# Designing a nanobody against a Mesorhizobium DUF6894 protein

This site on the DUF6894 domain-containing protein from Mesorhizobium mixes two kinds of chemistry. Methionines and aromatic rings offer nonpolar surface to bury, but they share the site with acidic and basic side chains that are costly to take out of water. A nanobody binding here has to accommodate both.

Target sequence: MPLYFFDFSDTGESYPDTVGTGLISFDAAKDEAVRALMEMAREMLPDGAYRELTFKVRDETGRQLVQVTIKFELQTN

Starting nanobody: EVQLLESGGGEVQPGGSLRLSCAASGFPLDSYYMHWYRQAPGKQREWVSTIKTDGSTEYASSVKGRFTISRDNAKNTLYLQMSSLRAEDTAVYYCAKSYMRGGYPDPFLYWGQGTLVTVKP

In silico complex, binder last:
Amino acid sequence: MPLYFFDFSDTGESYPDTVGTGLISFDAAKDEAVRALMEMAREMLPDGAYRELTFKVRDETGRQLVQVTIKFELQTN
Amino acid sequence: EVQLLESGGGEVQPGGSLRLSCAASGFPLDSYYMHWYRQAPGKQREWVSTIKTDGSTEYASSVKGRFTISRDNAKNTLYLQMSSLRAEDTAVYYCAKSYMRGGYPDPFLYWGQGTLVTVKP
């Protein structure tokens, strides 16, 4: 199976993936990044007025294939 | 809704045994790496054990040979069988779930509430 790497960031704090995950396709890797990020957002948000959760999916060559971001922004007027 | 509810903690004599349980709901337990962590008073939370989706297990060196992680997929429940307990095993024990299905390296974990294990001096 091809390896995919899921680099995580939380409002600028980075957590690189040094292990990787074997998945059958790019579409599977994209879907997993979206699903996991939605689950994390449900549990972590809201928290303060601004938060930005991101997965950057890389292949084995280090090429970034997709970025998935959930941005939470609360503005009172 | 994801929930992790630990139970089975209590007081025990040195050399004794306890089995901790973690009832999981809102997700199929066997689709994720599941973990036990512990936090002793005044210390950082430390990794204890992991069970992977394929059922393989890993242990911290401090507990290897004394603790056994297992799961019952029909009950959606994670276990930690602890034996030969020592005073230094006194801690709040936490069940934790990876957010990513399959493999590590999920940098964040979903945590249970914890269950206290006290090994009398």

All structures here are modeled, and every effect on binding is a prediction drawn from them, not a measurement. Residues are numbered sequentially along each chain, without an antibody numbering scheme. The starting nanobody, initially the best design so far, cannot be placed on the target with confidence.

## Y99H

Y99H leaves the nanobody a weaker predicted binder. The replacement trades a phenol in CDR3 for a smaller, more polar imidazole. Neither version has a reliable pose, so contacts cannot explain the difference. Tyr99 stays.

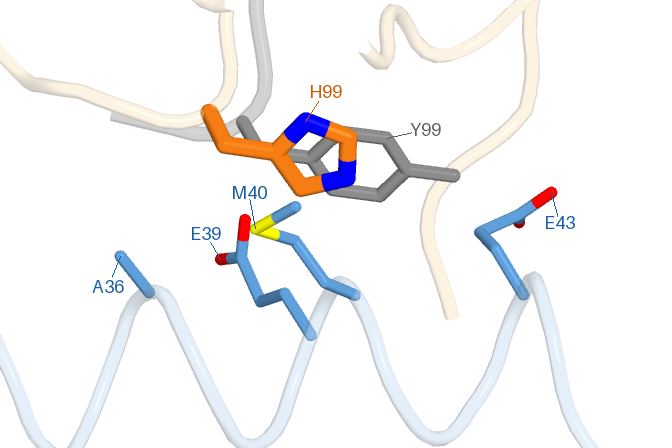
Y99H is shown with the old side chain in gray, the new one in orange, and target residues Ala36, Glu39, Met40 and Glu43 in blue. In every panel, a dashed line is a polar contact in that particular model; the text counts only contacts that most of the models share.

## R101Y

Checked in silico, R101Y looks like a downgrade. A rigid aromatic ring takes the place of a flexible, positively charged CDR3 side chain. The binding mode remains unresolved, and so does the cause. The replacement is dropped.

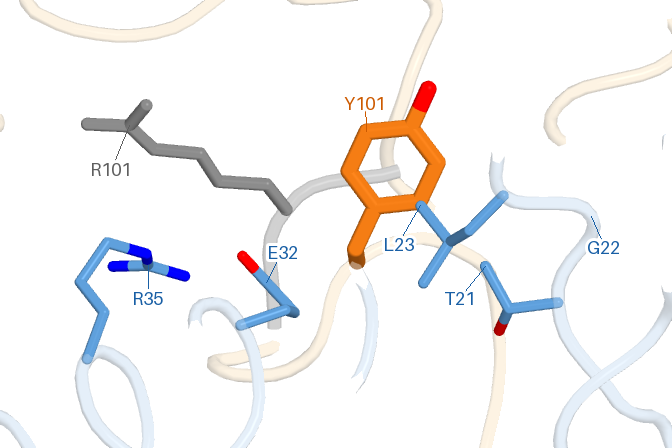
R101Y is shown with target residues Thr21, Gly22, Leu23, Glu32 and Arg35.

## Y32D/Y110N

With Y32D/Y110N, affinity is expected to decrease. The binder gives up aromatic rings in CDR1 and CDR3 for short polar groups. There is no dependable pose to interpret, and the two effects cannot be separated. Both tyrosines stay.

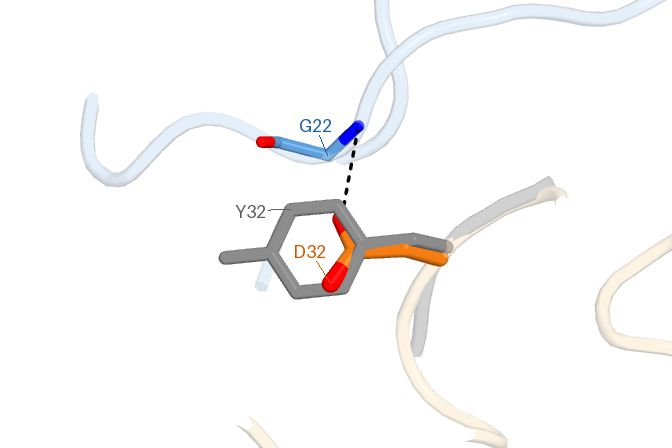
Y32D is shown near target Gly22, with the old binder laid onto the new pose.

## Y99F

Y99F makes for a weaker binder in the model. Only the hydroxyl of this CDR3 residue is removed, which hints that it is useful, although no trustworthy structure identifies a partner. The starting nanobody remains the best design so far.

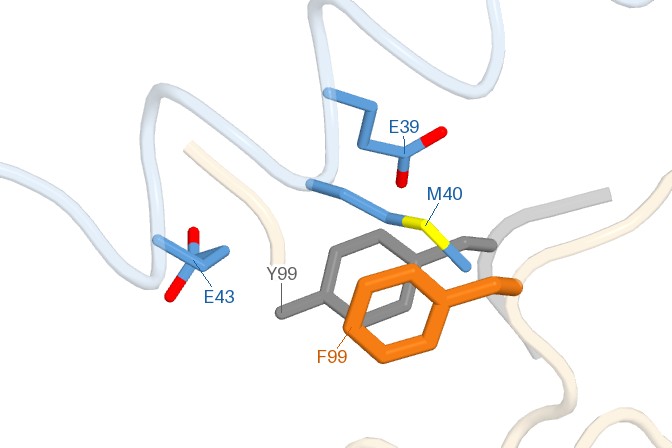
Y99F is shown with target residues Glu39, Met40 and Glu43.

## Y110E

In silico, Y110E looks like a step down. An acid in CDR3 might be unwelcome at a site rich in glutamates, but that is conjecture while the placement is uncertain. The replacement is not kept.

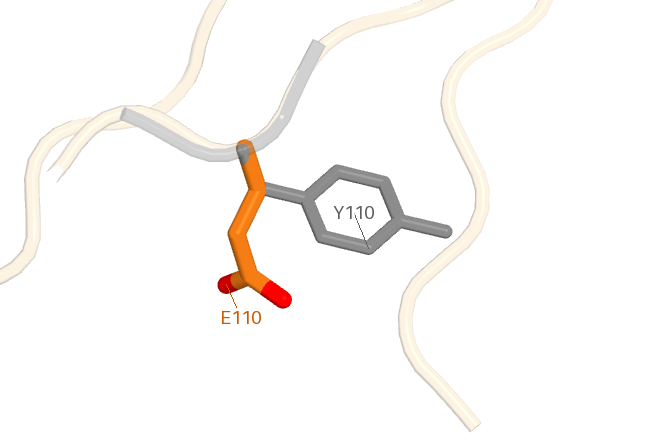
Y110E is shown with the old binder laid onto the new pose and no target residue close enough to draw.

## R101V

With R101V, predicted affinity increases sharply. The nanobody now takes a defined pose, in which CDR3 Val101 rests against target Glu32 and forms a backbone hydrogen bond with it.

Tyrosine also removes the charge here yet fares worse, so neutrality alone is an unlikely explanation. A compact, branched side chain may let the loop settle where larger ones cannot. This becomes the best design so far.

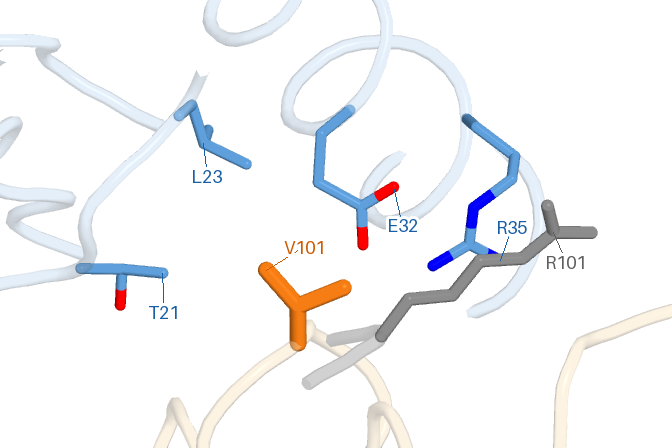
R101V is shown with target residues Thr21, Leu23, Glu32 and Arg35.

## M100E/Y104S

M100E/Y104S leaves a much weaker predicted binder. Before these CDR3 replacements, Met100 nestles among target Phe6, Glu32, Ala33, Ala36 and Phe55, while binder Tyr104 lies against target Asp17 and Val19. Afterward, no reliable pose remains.

A carboxylate would plausibly suit the methionine's mostly nonpolar surroundings poorly, but this design cannot assign blame to either replacement. Both are set aside.

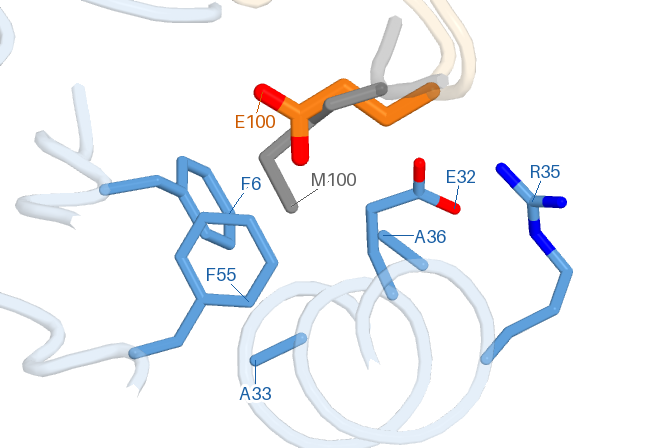
M100E is shown with target residues Phe6, Glu32, Ala33, Arg35, Ala36 and Phe55.

## Y99K

Checked computationally, Y99K looks like a major downgrade. Binder Tyr99 lies along the target's helical Glu39, Met40 and Glu43, with a backbone hydrogen bond to target Arg35. With lysine, the placement becomes uncertain. A positive charge might seem a match for those glutamates, but it apparently cannot stand in for the broad phenol ring. Tyr99 is retained.

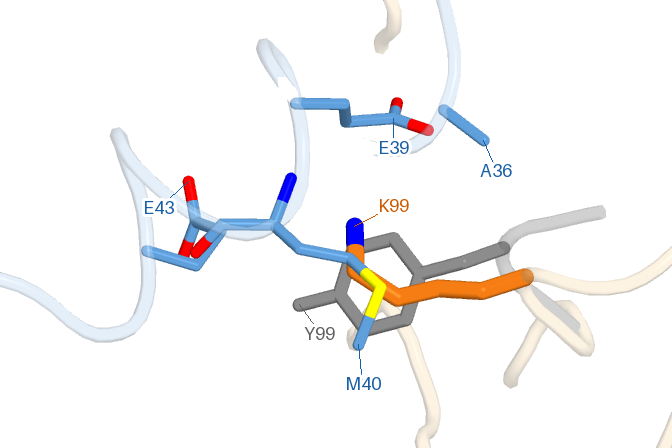
Y99K is laid onto the earlier design's pose beside target Ala36, Glu39, Met40 and Glu43.

## L29V/D106L

With L29V/D106L, affinity is expected to rise greatly. In CDR3, Asp106 only grazes target Tyr15, whereas Leu106 fits against target Met40 and Phe55. Binder position 29, in CDR1, has no persistent target contact in either form.

The pose also shifts. Binder Tyr32 exchanges its hydrogen bond to target Arg35 for a hydrogen bond and packing with Glu39, and framework Val2 meets target Glu43. Binder Tyr99 loses its backbone bond to Arg35, while binder Lys97 escapes that arginine's like charge.

Burying leucine against nonpolar side chains is a plausible driver, although neither replacement is tested alone. Both carry forward in the new best design so far.

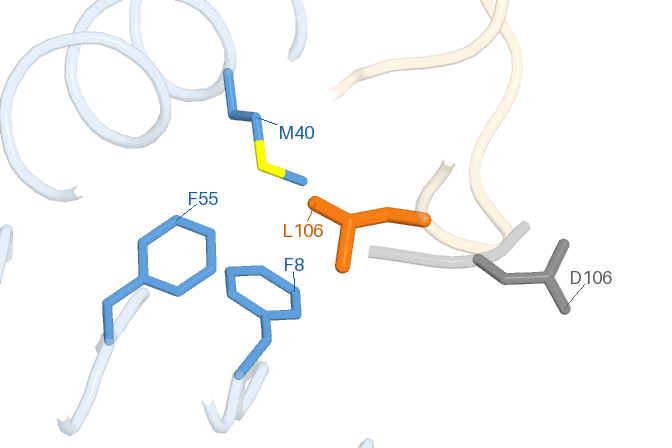
D106L is shown with target residues Phe8, Met40 and Phe55.

## Y99M

Y99M leaves the modeled binder far weaker. In the shifted pose, Tyr99 spans target Glu39, Met40, Glu43 and Met44 and hydrogen-bonds to Glu43. Methionine offers neither ring nor hydroxyl, and the pose loses definition. Since histidine, phenylalanine and lysine also fall short, the position seems to need both features. Tyrosine stays.

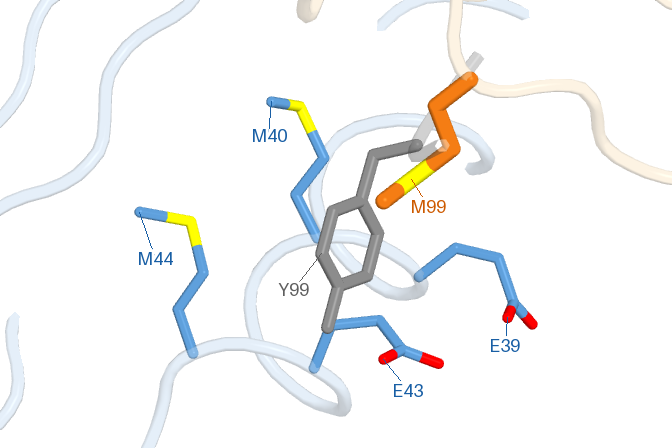
Y99M is shown with target residues Glu39, Met40, Glu43 and Met44.

## V29I/P107E

In silico, V29I/P107E looks like a large step backward. CDR3 Pro107 sits against target Tyr15, but glutamate finds no lasting partner, and binder Tyr99 loses its packing with target Glu39 and Met44. Neither valine nor isoleucine at binder position 29 steadily touches the target.

Losing proline's rigidity may loosen the loop, though a contribution from V29I cannot be excluded. Neither replacement is kept.

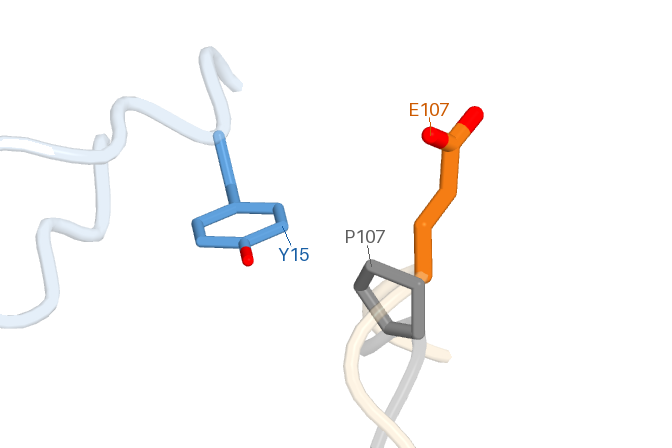
P107E is shown with target residue Tyr15.

## V101E

With V101E, computed affinity falls steeply. Binder Val101 now occupies a nonpolar patch formed by target Phe6, Ala36 and Phe55, and the glutamate version cannot be placed reliably. The patch probably favors a small hydrophobic group, consistent with the poorer showing of arginine and tyrosine. Val101 stays.

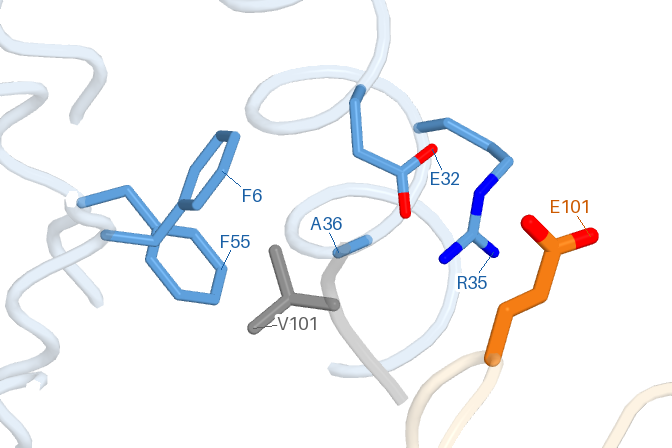
V101E is laid onto the earlier design's pose beside target Phe6, Glu32, Arg35, Ala36 and Phe55.

## M100N

M100N yields a far weaker predicted binder. In the current pose, CDR3 Met100 makes a backbone hydrogen bond to target Arg35, and with asparagine no convincing pose emerges. Asparagine could in principle make the same bond, so that contact does not explain the loss. An effect on loop shape is possible. Met100 is retained.

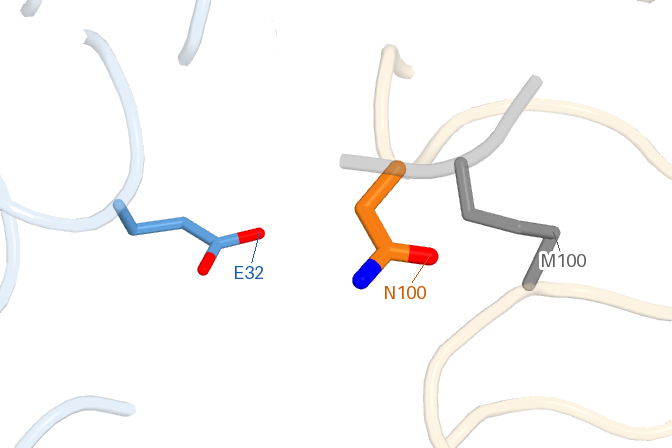
M100N is shown with target residue Glu32.

## Y32G

Checked in the model, Y32G looks like a severe downgrade. CDR1 Tyr32 both leans on target Glu39 and hydrogen-bonds to it. Glycine removes the side chain and frees the backbone, either of which could account for the uncertain placement that follows. The replacement is dropped.

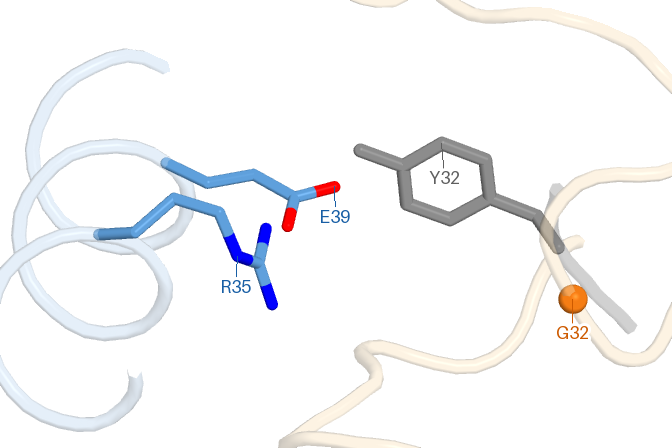
Y32G is shown with target residues Arg35 and Glu39.

## Y104S

With Y104S alone, affinity is predicted to increase. Binder Tyr104 presses against Val19 in a target loop, which serine merely brushes, but binder Leu106 gains contact with target Phe8. The smaller residue may let CDR3 seat more closely.

This points toward M100E as the liability in the earlier pair, though the background and pose differ. Ser104 joins the best design so far.

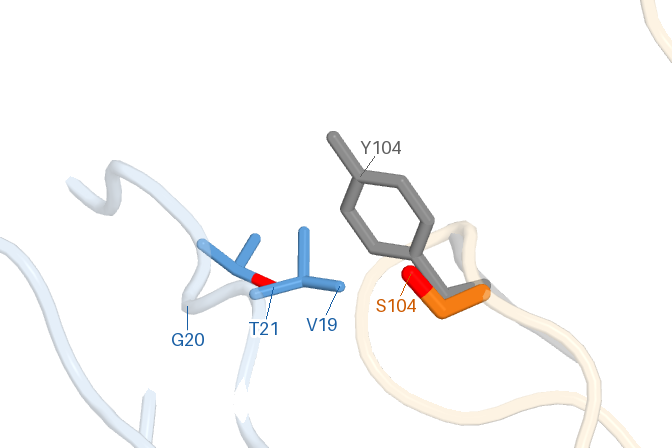
Y104S is shown with target residues Val19, Gly20 and Thr21.

## L106E

L106E leaves the nanobody a much weaker binder by prediction. Leu106 touches target Phe8, Met40 and Phe55, and glutamate keeps Phe8 and Met40 but loses Phe55.

The pose shifts and earlier contacts return: binder Tyr32 and Tyr99 hydrogen-bond to target Arg35, and binder Lys97 again approaches that positive charge. Binder Tyr32 leaves target Glu39, and framework Val2 leaves target Glu43. Both acids tried at position 106 accompany this arrangement, suggesting that leucine anchors the more favorable one. Leu106 stays.

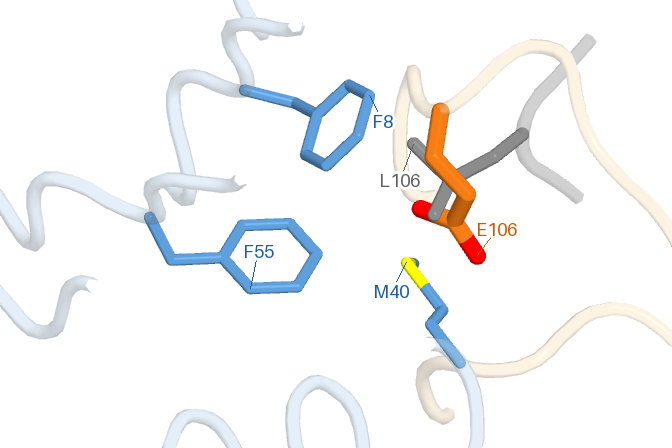
L106E is shown with target residues Phe8, Met40 and Phe55.

## L29V/R101V/Y104S/D106L

The best design overall carries L29V/R101V/Y104S/D106L. It is predicted to bind far better than the start, with a confidently modeled interface.

Final nanobody: EVQLLESGGGEVQPGGSLRLSCAASGFPVDSYYMHWYRQAPGKQREWVSTIKTDGSTEYASSVKGRFTISRDNAKNTLYLQMSSLRAEDTAVYYCAKSYMVGGSPLPFLYWGQGTLVTVKP

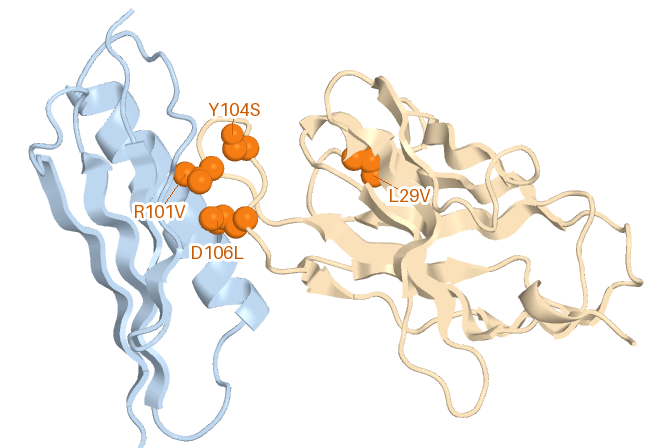
The final complex is shown with the target in pale blue, the binder in pale orange, and side chains that differ from the start as orange spheres.

## What this target wants

The predictions favor a hydrophobic CDR3 core. Compact Val101 fits target Phe6, Ala36 and Phe55, and binder Leu106 covers target Phe8, Met40 and Phe55. Binder Pro107 meets target Tyr15, while binder Phe108, never varied, contacts target Phe8, Tyr15, Met40 and Met44.

Along the target's helical Glu39 and Glu43, the models favor binder tyrosines at 32 and 99, which both pack and hydrogen-bond. Binder Lys97 forms salt bridges to these glutamates, and binder Val2 and Tyr110 lie against Glu43. Backbone hydrogen bonds link binder Met100 to target Arg35, and binder Gly102 to target Thr21 and Glu32.

Elsewhere in the binder, the predictions prefer methionine at 100 and serine over tyrosine at 104. They argue against acids at 101 and 106, bulky residues at 101, stripping the side chain from 32, and every tested substitute for Tyr99.